# Reading an antibody interface with Ferredoxin-1

The target is Ferredoxin-1: MKVIINGKEFDIPKGVRFGELSHEIEKAGIEFGCTDGQCGVCVARVIKGMECLNEPSEEEEETLWRVGAVDEDQRLTCQLVIEKEDCDEIVIESED

The starting binder is an antibody Fv: VH: EVQLVESGGGVVQPGGSLRLSCAASGFTFSTAPMSWIRQAPGKGLEWVSGIIRGDRFTYYRDSVKGRFTISRDNSRKTLYLQMNSLRAEDTAVYYCARETVLPDGQVVMEYWGQGTTVTVSS VL: DIVMTQTPLSLPVTPGEPASISCRSNQDFSDILDKKHLEWYLQKPGQSPRLLIYKVSNRFSGVPDRFSGSGAGTDFTLRISRVEAEDVGVYYCMQGGRRPHTFGQGTKVDIK

Predicted complex (target, then binder):
């Protein structure tokens, strides 16, 4: 499925956790720390296609809160999984 | 200027219900994380409930789970606490607070209302 | 739940003297980055609480520099280098790292 991260295009399969692709995705400018959803370094905004991604777990939500990422469109990139392929694309942008 | 004004407190018998309101102004209400905190007479502060990510996530202390419901109405810029099956130990001043994201990412309770008093007595 | 225990619960002070309040948790609440979401609040008589210190040692905007926070592990301290009359009230520590967020019992600071 088409995923655009900071303007760079990726083809990411359904069911693959984005943290497992951290070395590739880092080239688009998303920083990764632990990749286990505990450190909060990989926070980013899902601009498009959130409905095709997994729901955040309670653990992801707690980590997001601890780093001040309290908006509905903010996710830990490392915790993202594509669950549906009904979207034309998923668009993700880093915080700065 | 951020303002929070609680209302809806009163005297109620055990087992009764009340709905508290917190009228908000001076900030983008729909996205702000908010909490209810209470203080029993002569006692300390106790966090009760919170709402975050719009209203996607709601949290409660265990002693109020299933009895209290936090919600908000964005068109009225009002936070609510629906309190059912009230008990004597729920007697307190209830504050609403708006949480603020500080520059280092810490989320803190920066703005507090003046409180509304709930008394549960037979 | 994480239990926050404050000592002392009552602290009479002489203006101009230092004051120190201890807060201890029954378990560690730091995250994987070793950040501790430990806050201090002051409730002056007849007022709502206000934030003094966040993340153990950071003074909130507008808080006088006579207030300082410190701590590590499960032990935390609020210090007032020289108490002033407007510092009377009840001081609370709070952990915000784990839900539910929990306060200490409060320390009442009052002038002798």
């Amino acid at each position: 499925m088409k995923v655009i991260i900071n303007g760079k295009e990726f083809d990411i399969p359904k069911g693959v956790r984005f943290g497992e692709l951290s070395h590739e995705i880092e080239k688009a400018g998303i920083e990764f720390g632990c990749t286990d959803g505990q450190c909060g370094v990989c926070v980013a905004r899902v601009i498009k296609g959130m409905e095709c991604l997994n729901e955040p777990s309670e653990e992801e939500e707690e980590t997001l809160w601890r780093v001040g990422a309290v908006d509905e469109d903010q996710r830990l990139t490392c915790q993202l999984v594509i669950e549906k392929e009904d979207c034309d694309e998923i668009v993700i942008e880093s915080e700065d | 200027e951020v303002q929070l004004v609680e209302s809806g407190g009163g005297v109620v018998q055990p087992g009764g219900s009340l709905r508290l309101s917190c009228a908000a102004s001076g900030f983008t209400f729909s996205t702000a994380p908010m909490s209810w905190i209470r203080q029993a007479p002569g006692k300390g502060l106790e966090w009760v409930s919170g709402i975050i990510r719009g209203d996607r996530f709601t949290y409660y202390r265990d002693s109020v789970k299933g009895r209290f419901t936090i919600s908000r109405d964005n068109s009225r810029k009002t936070l609510y606490l629906q309190m059912n099956s009230l008990r004597a130990e729920d007697t307190a001043v209830y504050y609403c607070a708006r949480e603020t994201v500080l520059p280092d990412g810490q989320v803190v309770m920066e703005y507090w209302g003046q409180g509304t008093t709930v008394t549960v007595s037979s | 739940d994480i239990v926050m225990t404050q000592t002392p619960l009552s602290l009479p002070v002489t203006p101009g003297e230092p004051a120190s309040i201890s807060c201890r948790s029954n378990q560690d609440f730091s995250d994987i980055l070793d950040k501790k979401h430990l806050e201090w609040y002051l409730q002056k008589p007849g007022q709502s609480p206000r934030l003094l210190i966040y993340k153990v040692s950071n003074r909130f905007s507008g808080v006088p520099d006579r207030f300082s926070g410190s701590g590590a592990g499960t032990d935390f301290t609020l210090r007032i280098s020289r108490v002033e009359a407007e510092d009377v009230g009840v001081y609370y520590c709070m952990q915000g790292g784990r839900r539910p967020h929990t306060f200490g019992q409060g320390t009442k600071v009052d002038i002798k």

The site centers on a helical stretch of the target carrying Glu61, Glu62, Trp65 and Arg66, and the following loop from Gly68 to Glu72. Target Gln38 and Cys39 form a further patch.

All structures and changes in binding described here come from computation, not experiment. Binder residues are marked VH or VL and numbered sequentially along each chain. Each variant is compared with the parent, the best design up to that point.

## Around target Glu61, Trp65 and Val70

VH Tyr59 lies against target Glu61 and hydrogen-bonds to it. What does mutating VH Tyr59 to Ala do?

It is predicted to weaken binding, and no reliable bound structure emerges. Alanine lacks both the ring and the hydroxyl, so either could be missed.

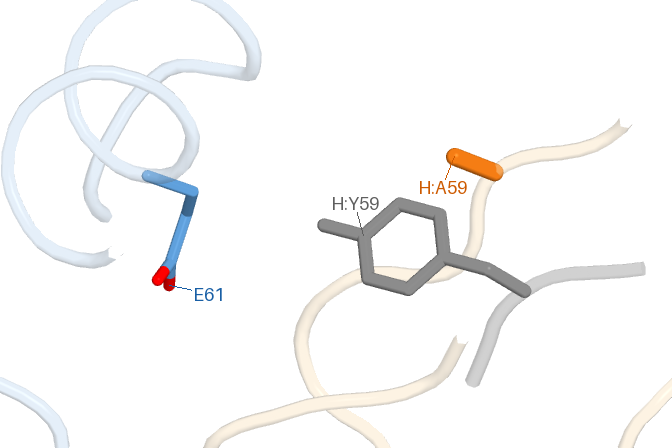
VH Tyr59 to Ala beside target Glu61, with the old side chain gray, the new one orange and target residues blue. The close-ups each come from a single predicted structure, whose polar contacts are dashed; the description keeps to bonds found in a majority of the models.

VH Ile52 contacts target Trp65 and Val70, VH Phe57 contacts target Pro56 and Glu61, and VL Asp34 has no steady partner. How does a variant with VH Ile52 to Glu, VH Phe57 to Glu and VL Asp34 to Ile fare?

Predicted binding weakens, with the new contacts uncertain. Placing carboxylates near a hydrophobic patch and target Glu61 is plausibly costly, though the mutations are not separated.

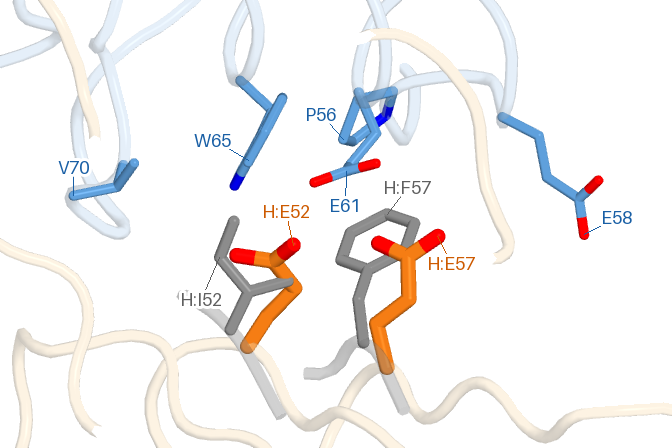
VH Phe57 to Glu and Ile52 to Glu, overlaid on the parent's pose with target Pro56, Glu58, Glu61, Trp65 and Val70.

What if VH Tyr59 to Asn, at the target Glu61 contact, accompanies VH Val107 to Thr and VL Gly96 to Tyr? The valine rests on target Trp65, which the glycine only grazes.

The combination is predicted to weaken binding. Without a dependable structure, lost packing and crowding by the new tyrosine both remain possible causes.

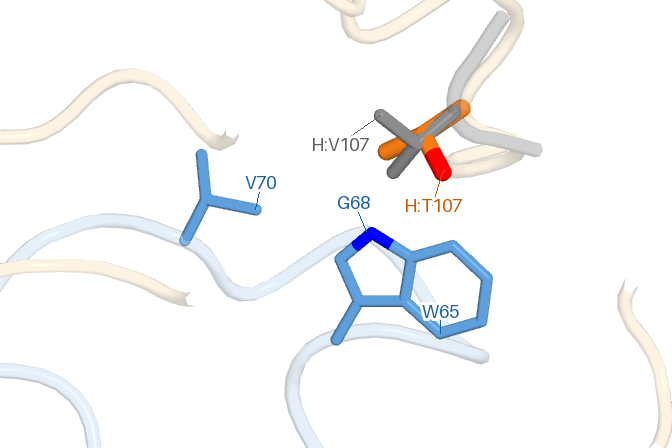
VH Val107 to Thr near target Trp65, Gly68 and Val70.

VH Pro33 meets target Val70, VH Ile52 meets target Trp65 and Val70, and VL Leu33 brushes target Cys39. What follows from VH Pro33 to Leu, VH Ile52 to Glu and VL Leu33 to Asp?

Binding is expected to weaken, and the binder's placement is unclear. Burying glutamate is again a suspect, but the other mutations may contribute.

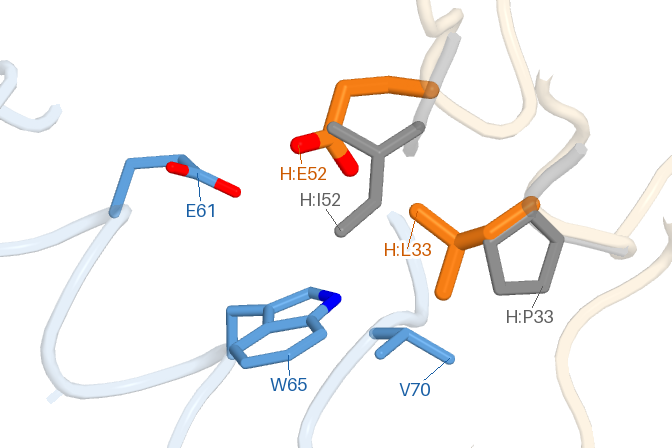
VH Ile52 to Glu and Pro33 to Leu, overlaid on the parent's pose with target Glu61, Trp65 and Val70.

The ring of VH Phe57 sits against target Pro56 and Glu61. What is the effect of VH Phe57 to Tyr?

This mutation is predicted to weaken binding. The added hydroxyl may be hard to accommodate, although there is no trustworthy geometry to confirm that.

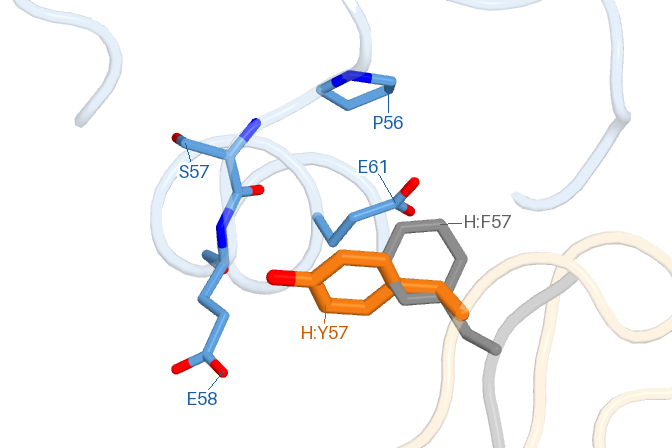
VH Phe57 to Tyr with target Pro56, Ser57, Glu58 and Glu61.

VH Glu99 only just reaches target Trp65. Does VH Glu99 to Asp make a difference?

The shorter acid is predicted to weaken binding. The bound arrangement is unresolved, and such a marginal contact offers little explanation.

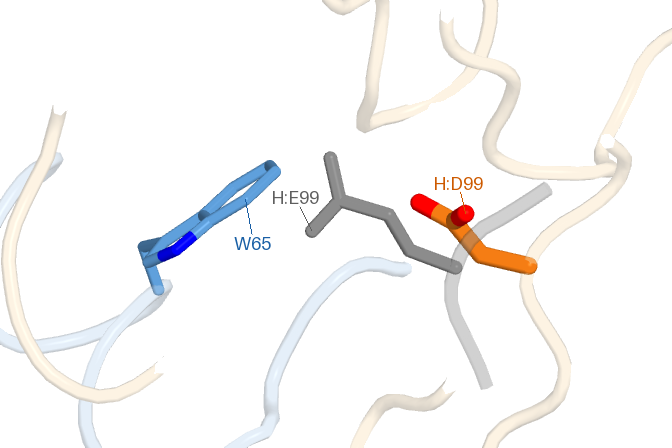
VH Glu99 to Asp beside target Trp65.

How does VH Pro33 to Met play out where the proline rests on target Val70?

Modelled binding weakens, with no clear placement on the target. A long, flexible side chain may fit less well than proline's compact ring, or alter the loop's shape. The starting design remains the parent.

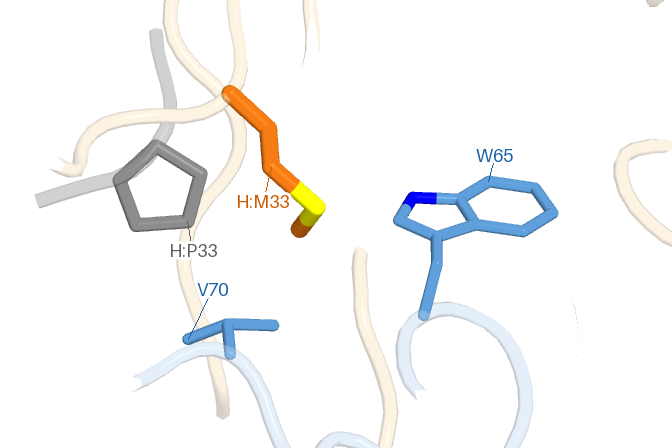
VH Pro33 to Met near target Trp65 and Val70.

## VL CDR3 and VH CDR2 along the helix

VL Arg98 lies close to target Arg66, which is also positive. What happens with VL Arg98 to His?

It is predicted to strengthen binding, and this variant becomes the parent. The histidine lightly contacts target Glu62 and Arg66. VL His37 gains a hydrogen bond to the target Arg66 backbone, while the backbones of VL Gly97 and VL Arg99 bond to target Arg66 and Glu62, respectively. Mostly neutral histidine probably relieves repulsion, letting neighboring residues settle.

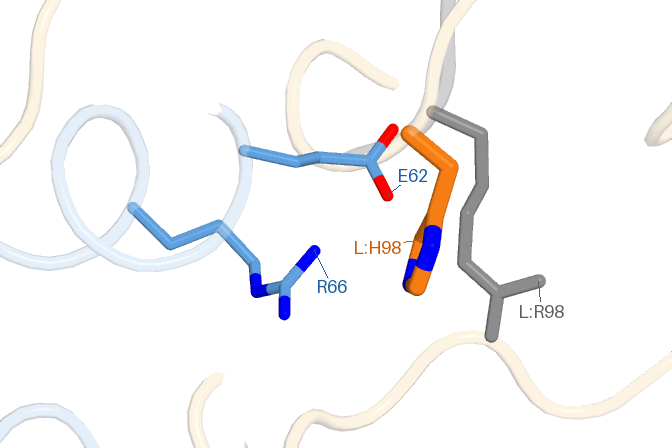
VL Arg98 to His with target Glu62 and Arg66.

In this parent, VH Ile52 leans on target Trp65. What comes of VH Ile52 to Met?

Weaker binding is predicted. Methionine contacts target Glu61 instead, and despite new contacts at target Glu55 and Glu72, hydrogen bonds to the backbones of target Gly68 and Arg66 disappear. Isoleucine's branched shape may seat the binder better.

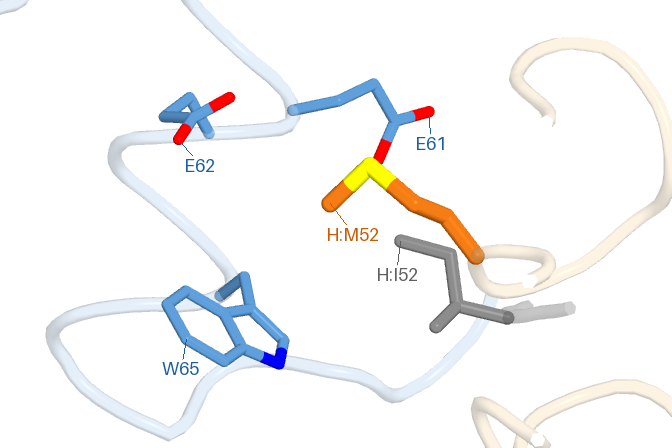
VH Ile52 to Met near target Glu61, Glu62 and Trp65.

VL Arg99 now lies against target Trp65, its backbone hydrogen-bonded to target Glu62. How does VL Arg99 to Phe compare?

The mutation is predicted to strengthen binding and is carried forward. Phenylalanine keeps both interactions and adds packing against target Glu62, suggesting that a ring covers this surface better. VH Arg53 gains a backbone hydrogen bond with target Val70 while losing its bond to target Ala69, and VH Arg56 loses its salt bridge to target Glu55.

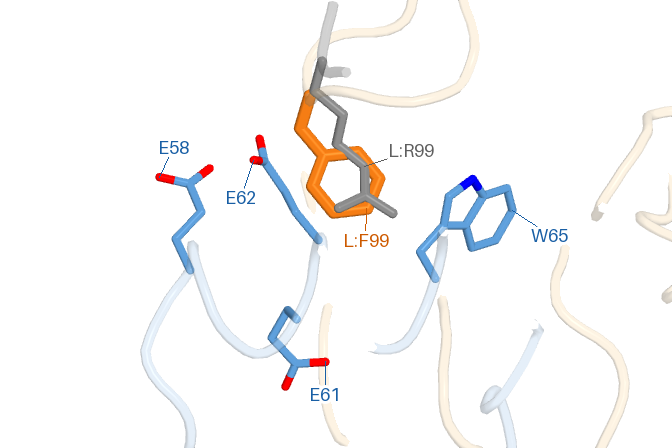
VL Arg99 to Phe among target Glu58, Glu61, Glu62 and Trp65.

## The center of the site and its rim

VH Glu99 contacts target Trp65, VH Gly105 shares a backbone hydrogen bond with target Gly68, and VL Leu33 rests on target Cys39. What results from VH Glu99 to Asp, VH Gly105 to Asn and VL Leu33 to Asn?

Together they are predicted to strengthen binding, and all three enter the parent. Those contacts persist, and VL Asn33 adds a hydrogen bond to the target Cys39 backbone. That bond may help, but no single mutation can be credited. VH Glu99 to Asp was unfavorable alone in an earlier parent, so it may be outweighed here or depend on context.

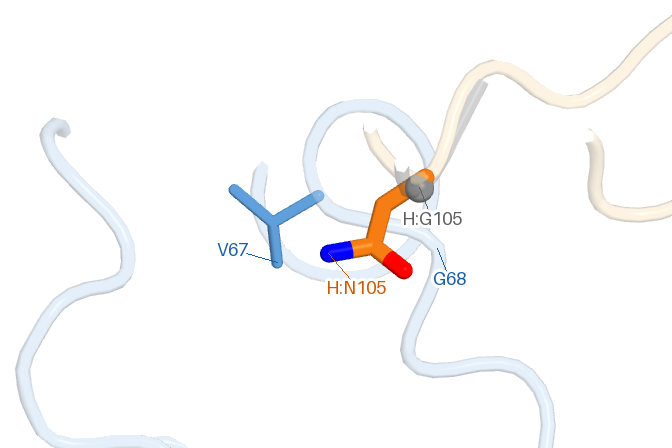
VH Gly105 to Asn beside target Val67 and Gly68.

With VH Ile52 now touching both target Trp65 and Val70, what does VH Ile52 to Met do in this parent?

It is predicted to weaken binding greatly. Methionine contacts target Glu62 and Trp65 but leaves Val70, and VH Arg53 loses its hydrogen bonds to target Val70 and Glu72. New peripheral contacts apparently cannot compensate for disturbing this loop.

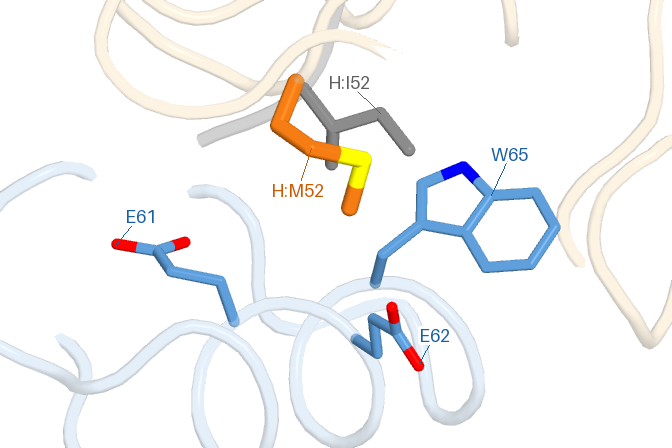
VH Ile52 to Met with target Glu61, Glu62 and Trp65, the parent overlaid on the variant's pose.

VH Thr31 skims target Val70, VH Arg56 rests against target Glu72, and the VL Gly96 backbone hydrogen-bonds to target Trp65. What about combining VH Thr31 to Asp, VH Arg56 to Gln and VL Gly96 to Arg?

Predicted binding falls sharply, and no convincing complex is found. Arginine may overcrowd the glycine's position, or the more negative VH surface may suit the acidic target loop poorly.

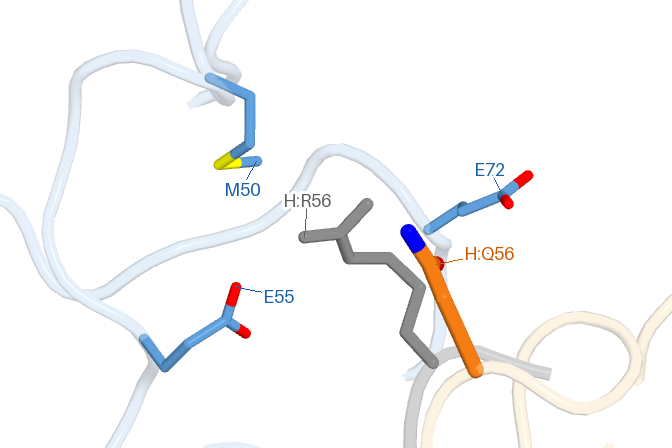
VH Arg56 to Gln, overlaid on the parent's pose with target Met50, Glu55 and Glu72.

VH Thr58 makes no lasting target contact. Does VH Thr58 to Ile matter?

Predicted binding is essentially unchanged, and the parent stays. Isoleucine finds no partner either. VH Val101 gains contact with target Val70 while VL Phe99 loses contact with target Glu61, perhaps an even trade.

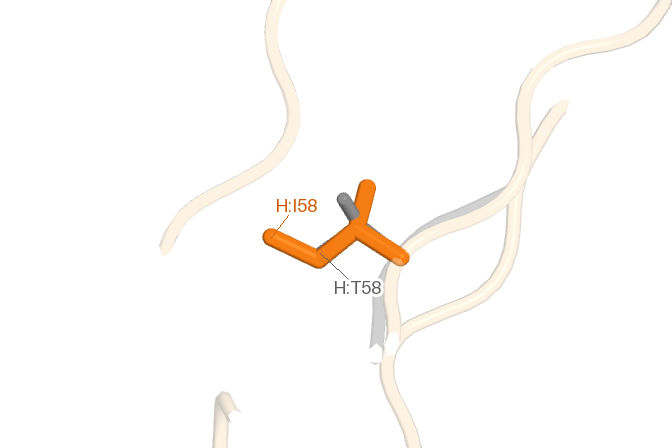
VH Thr58 to Ile, with no target residue close enough to draw.

VH Leu102 also lacks a steady partner on the target. What does VH Leu102 to Met bring?

Computed binding stays about level, so the mutation is not kept. Methionine makes no consistent contact, which probably explains the tolerance.

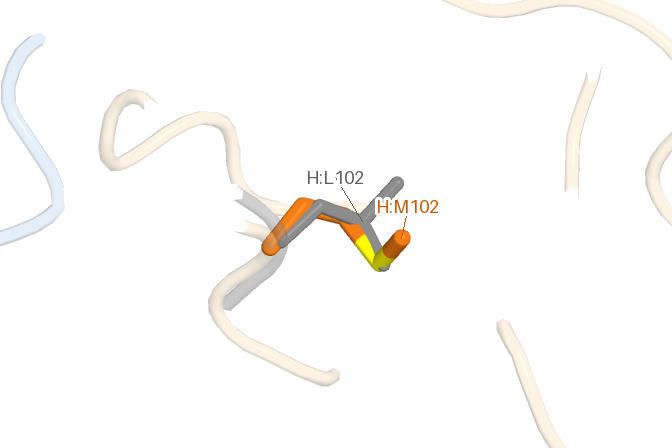
VH Leu102 to Met, with no target residue within drawing range.

## The loops facing target Arg66 and Glu61

VH Gly54 grazes target Val70, VL Asp31 lies against target Arg66, and VL Ile32 covers target Gln38 and Cys39. How do VH Gly54 to Phe, VL Asp31 to Asn and VL Ile32 to Leu fare together?

They are predicted to weaken binding substantially. Leucine keeps the same partners, but asparagine scarcely reaches target Arg66. Phenylalanine meets target Glu72, while VH Arg53 loses its hydrogen bonds to target Val70 and Glu72. Added bulk beside VH Arg53 or lost negative charge near target Arg66 could be responsible.

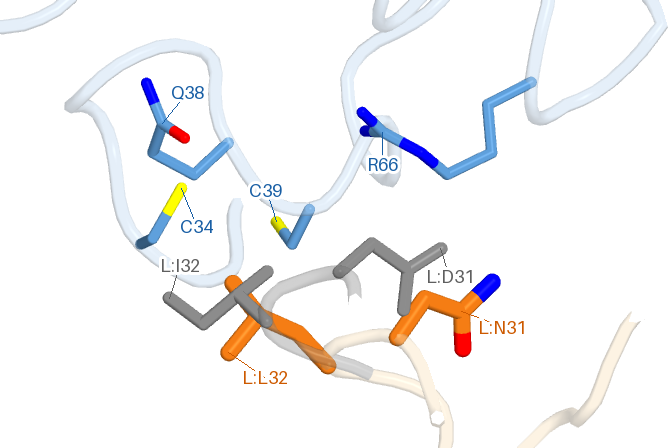
VL Ile32 to Leu and Asp31 to Asn with target Cys34, Gln38, Cys39 and Arg66.

The backbone of VL Gly97 hydrogen-bonds to target Arg66. What follows from VL Gly97 to Val?

A large loss of binding is predicted. The hydrogen bond vanishes and valine only brushes target Glu62, although VL Asp31 gains a salt bridge to target Arg66. The loop probably depends on glycine's small size or backbone freedom.

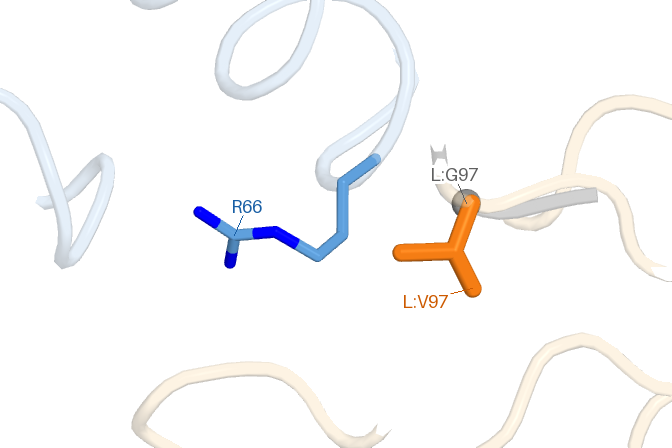
VL Gly97 to Val beside target Arg66.

VH Arg53 forms a salt bridge with target Glu61, contacts target Leu64 and Asp71, and hydrogen-bonds to the target backbone at Val70, Glu72 and Gln74. VH Phe57 and VH Tyr59 touch target Glu61 and Glu58, respectively. What happens with VH Arg53 to Tyr, VH Phe57 to Asp and VH Tyr59 to Trp?

This variant is predicted to bind far more weakly. Tyrosine bonds to the backbones of target Glu61 and Trp65, and tryptophan contacts target Glu58 and Glu61. However, the arginine's salt bridge and loop hydrogen bonds are gone, and aspartate sits near target Glu61. Exchanging attraction for repulsion likely contributes, though no mutation is isolated.

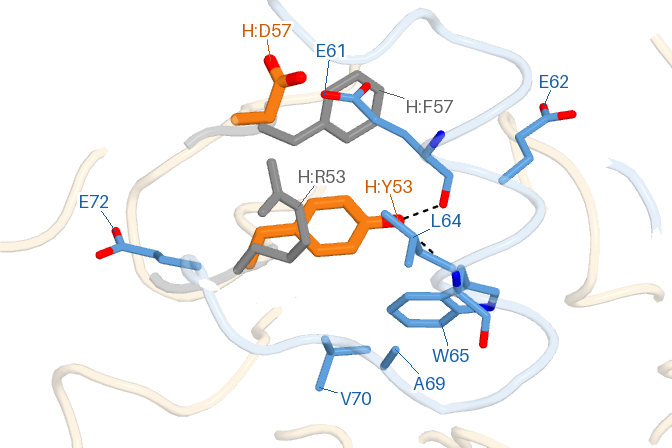
VH Arg53 to Tyr and Phe57 to Asp with target Glu61, Glu62, Leu64, Trp65, Ala69, Val70 and Glu72.

## The whole interface

The best design carries VH Glu99 to Asp, VH Gly105 to Asn, VL Leu33 to Asn, VL Arg98 to His and VL Arg99 to Phe. It is predicted to bind far more strongly than the starting design, with moderate confidence in the modelled interface.

Its sequence is: VH: EVQLVESGGGVVQPGGSLRLSCAASGFTFSTAPMSWIRQAPGKGLEWVSGIIRGDRFTYYRDSVKGRFTISRDNSRKTLYLQMNSLRAEDTAVYYCARDTVLPDNQVVMEYWGQGTTVTVSS VL: DIVMTQTPLSLPVTPGEPASISCRSNQDFSDINDKKHLEWYLQKPGQSPRLLIYKVSNRFSGVPDRFSGSGAGTDFTLRISRVEAEDVGVYYCMQGGHFPHTFGQGTKVDIK

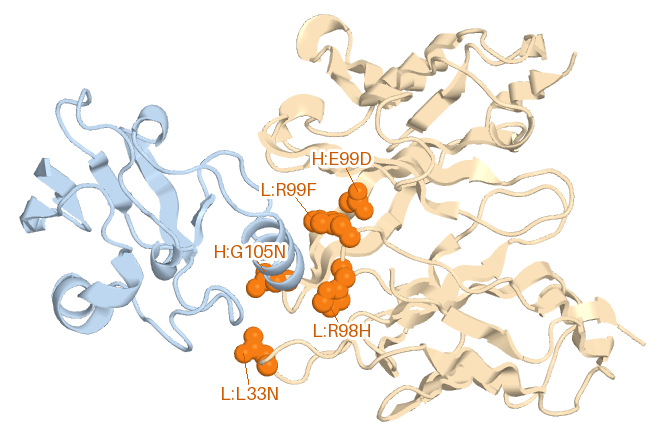
The final complex, with the target pale blue, the binder pale orange and the mutated side chains as orange spheres.

The predictions favor compact hydrophobic residues at VH Pro33 and VH Ile52 against target Trp65 and Val70, with VH Val107 and aromatic VL Phe99 also surrounding the tryptophan. Near target Glu61, they favor keeping positive VH Arg53, which also grips the target loop, and the rings of VH Phe57 and VH Tyr59.

Beside target Arg66, they prefer glycine at VL position 97 and histidine over arginine at VL position 98. Polar VL Asn33 and the backbone of VH Asn105 bond to the target backbone, though those mutations are supported only as part of a group.

The predictions argue against methionine at VH positions 33 and 52, bulk at VL Gly97, and positive charge next to target Arg66. Acids at VH positions 52 and 57 also look unfavorable, although that evidence comes only from combined mutations.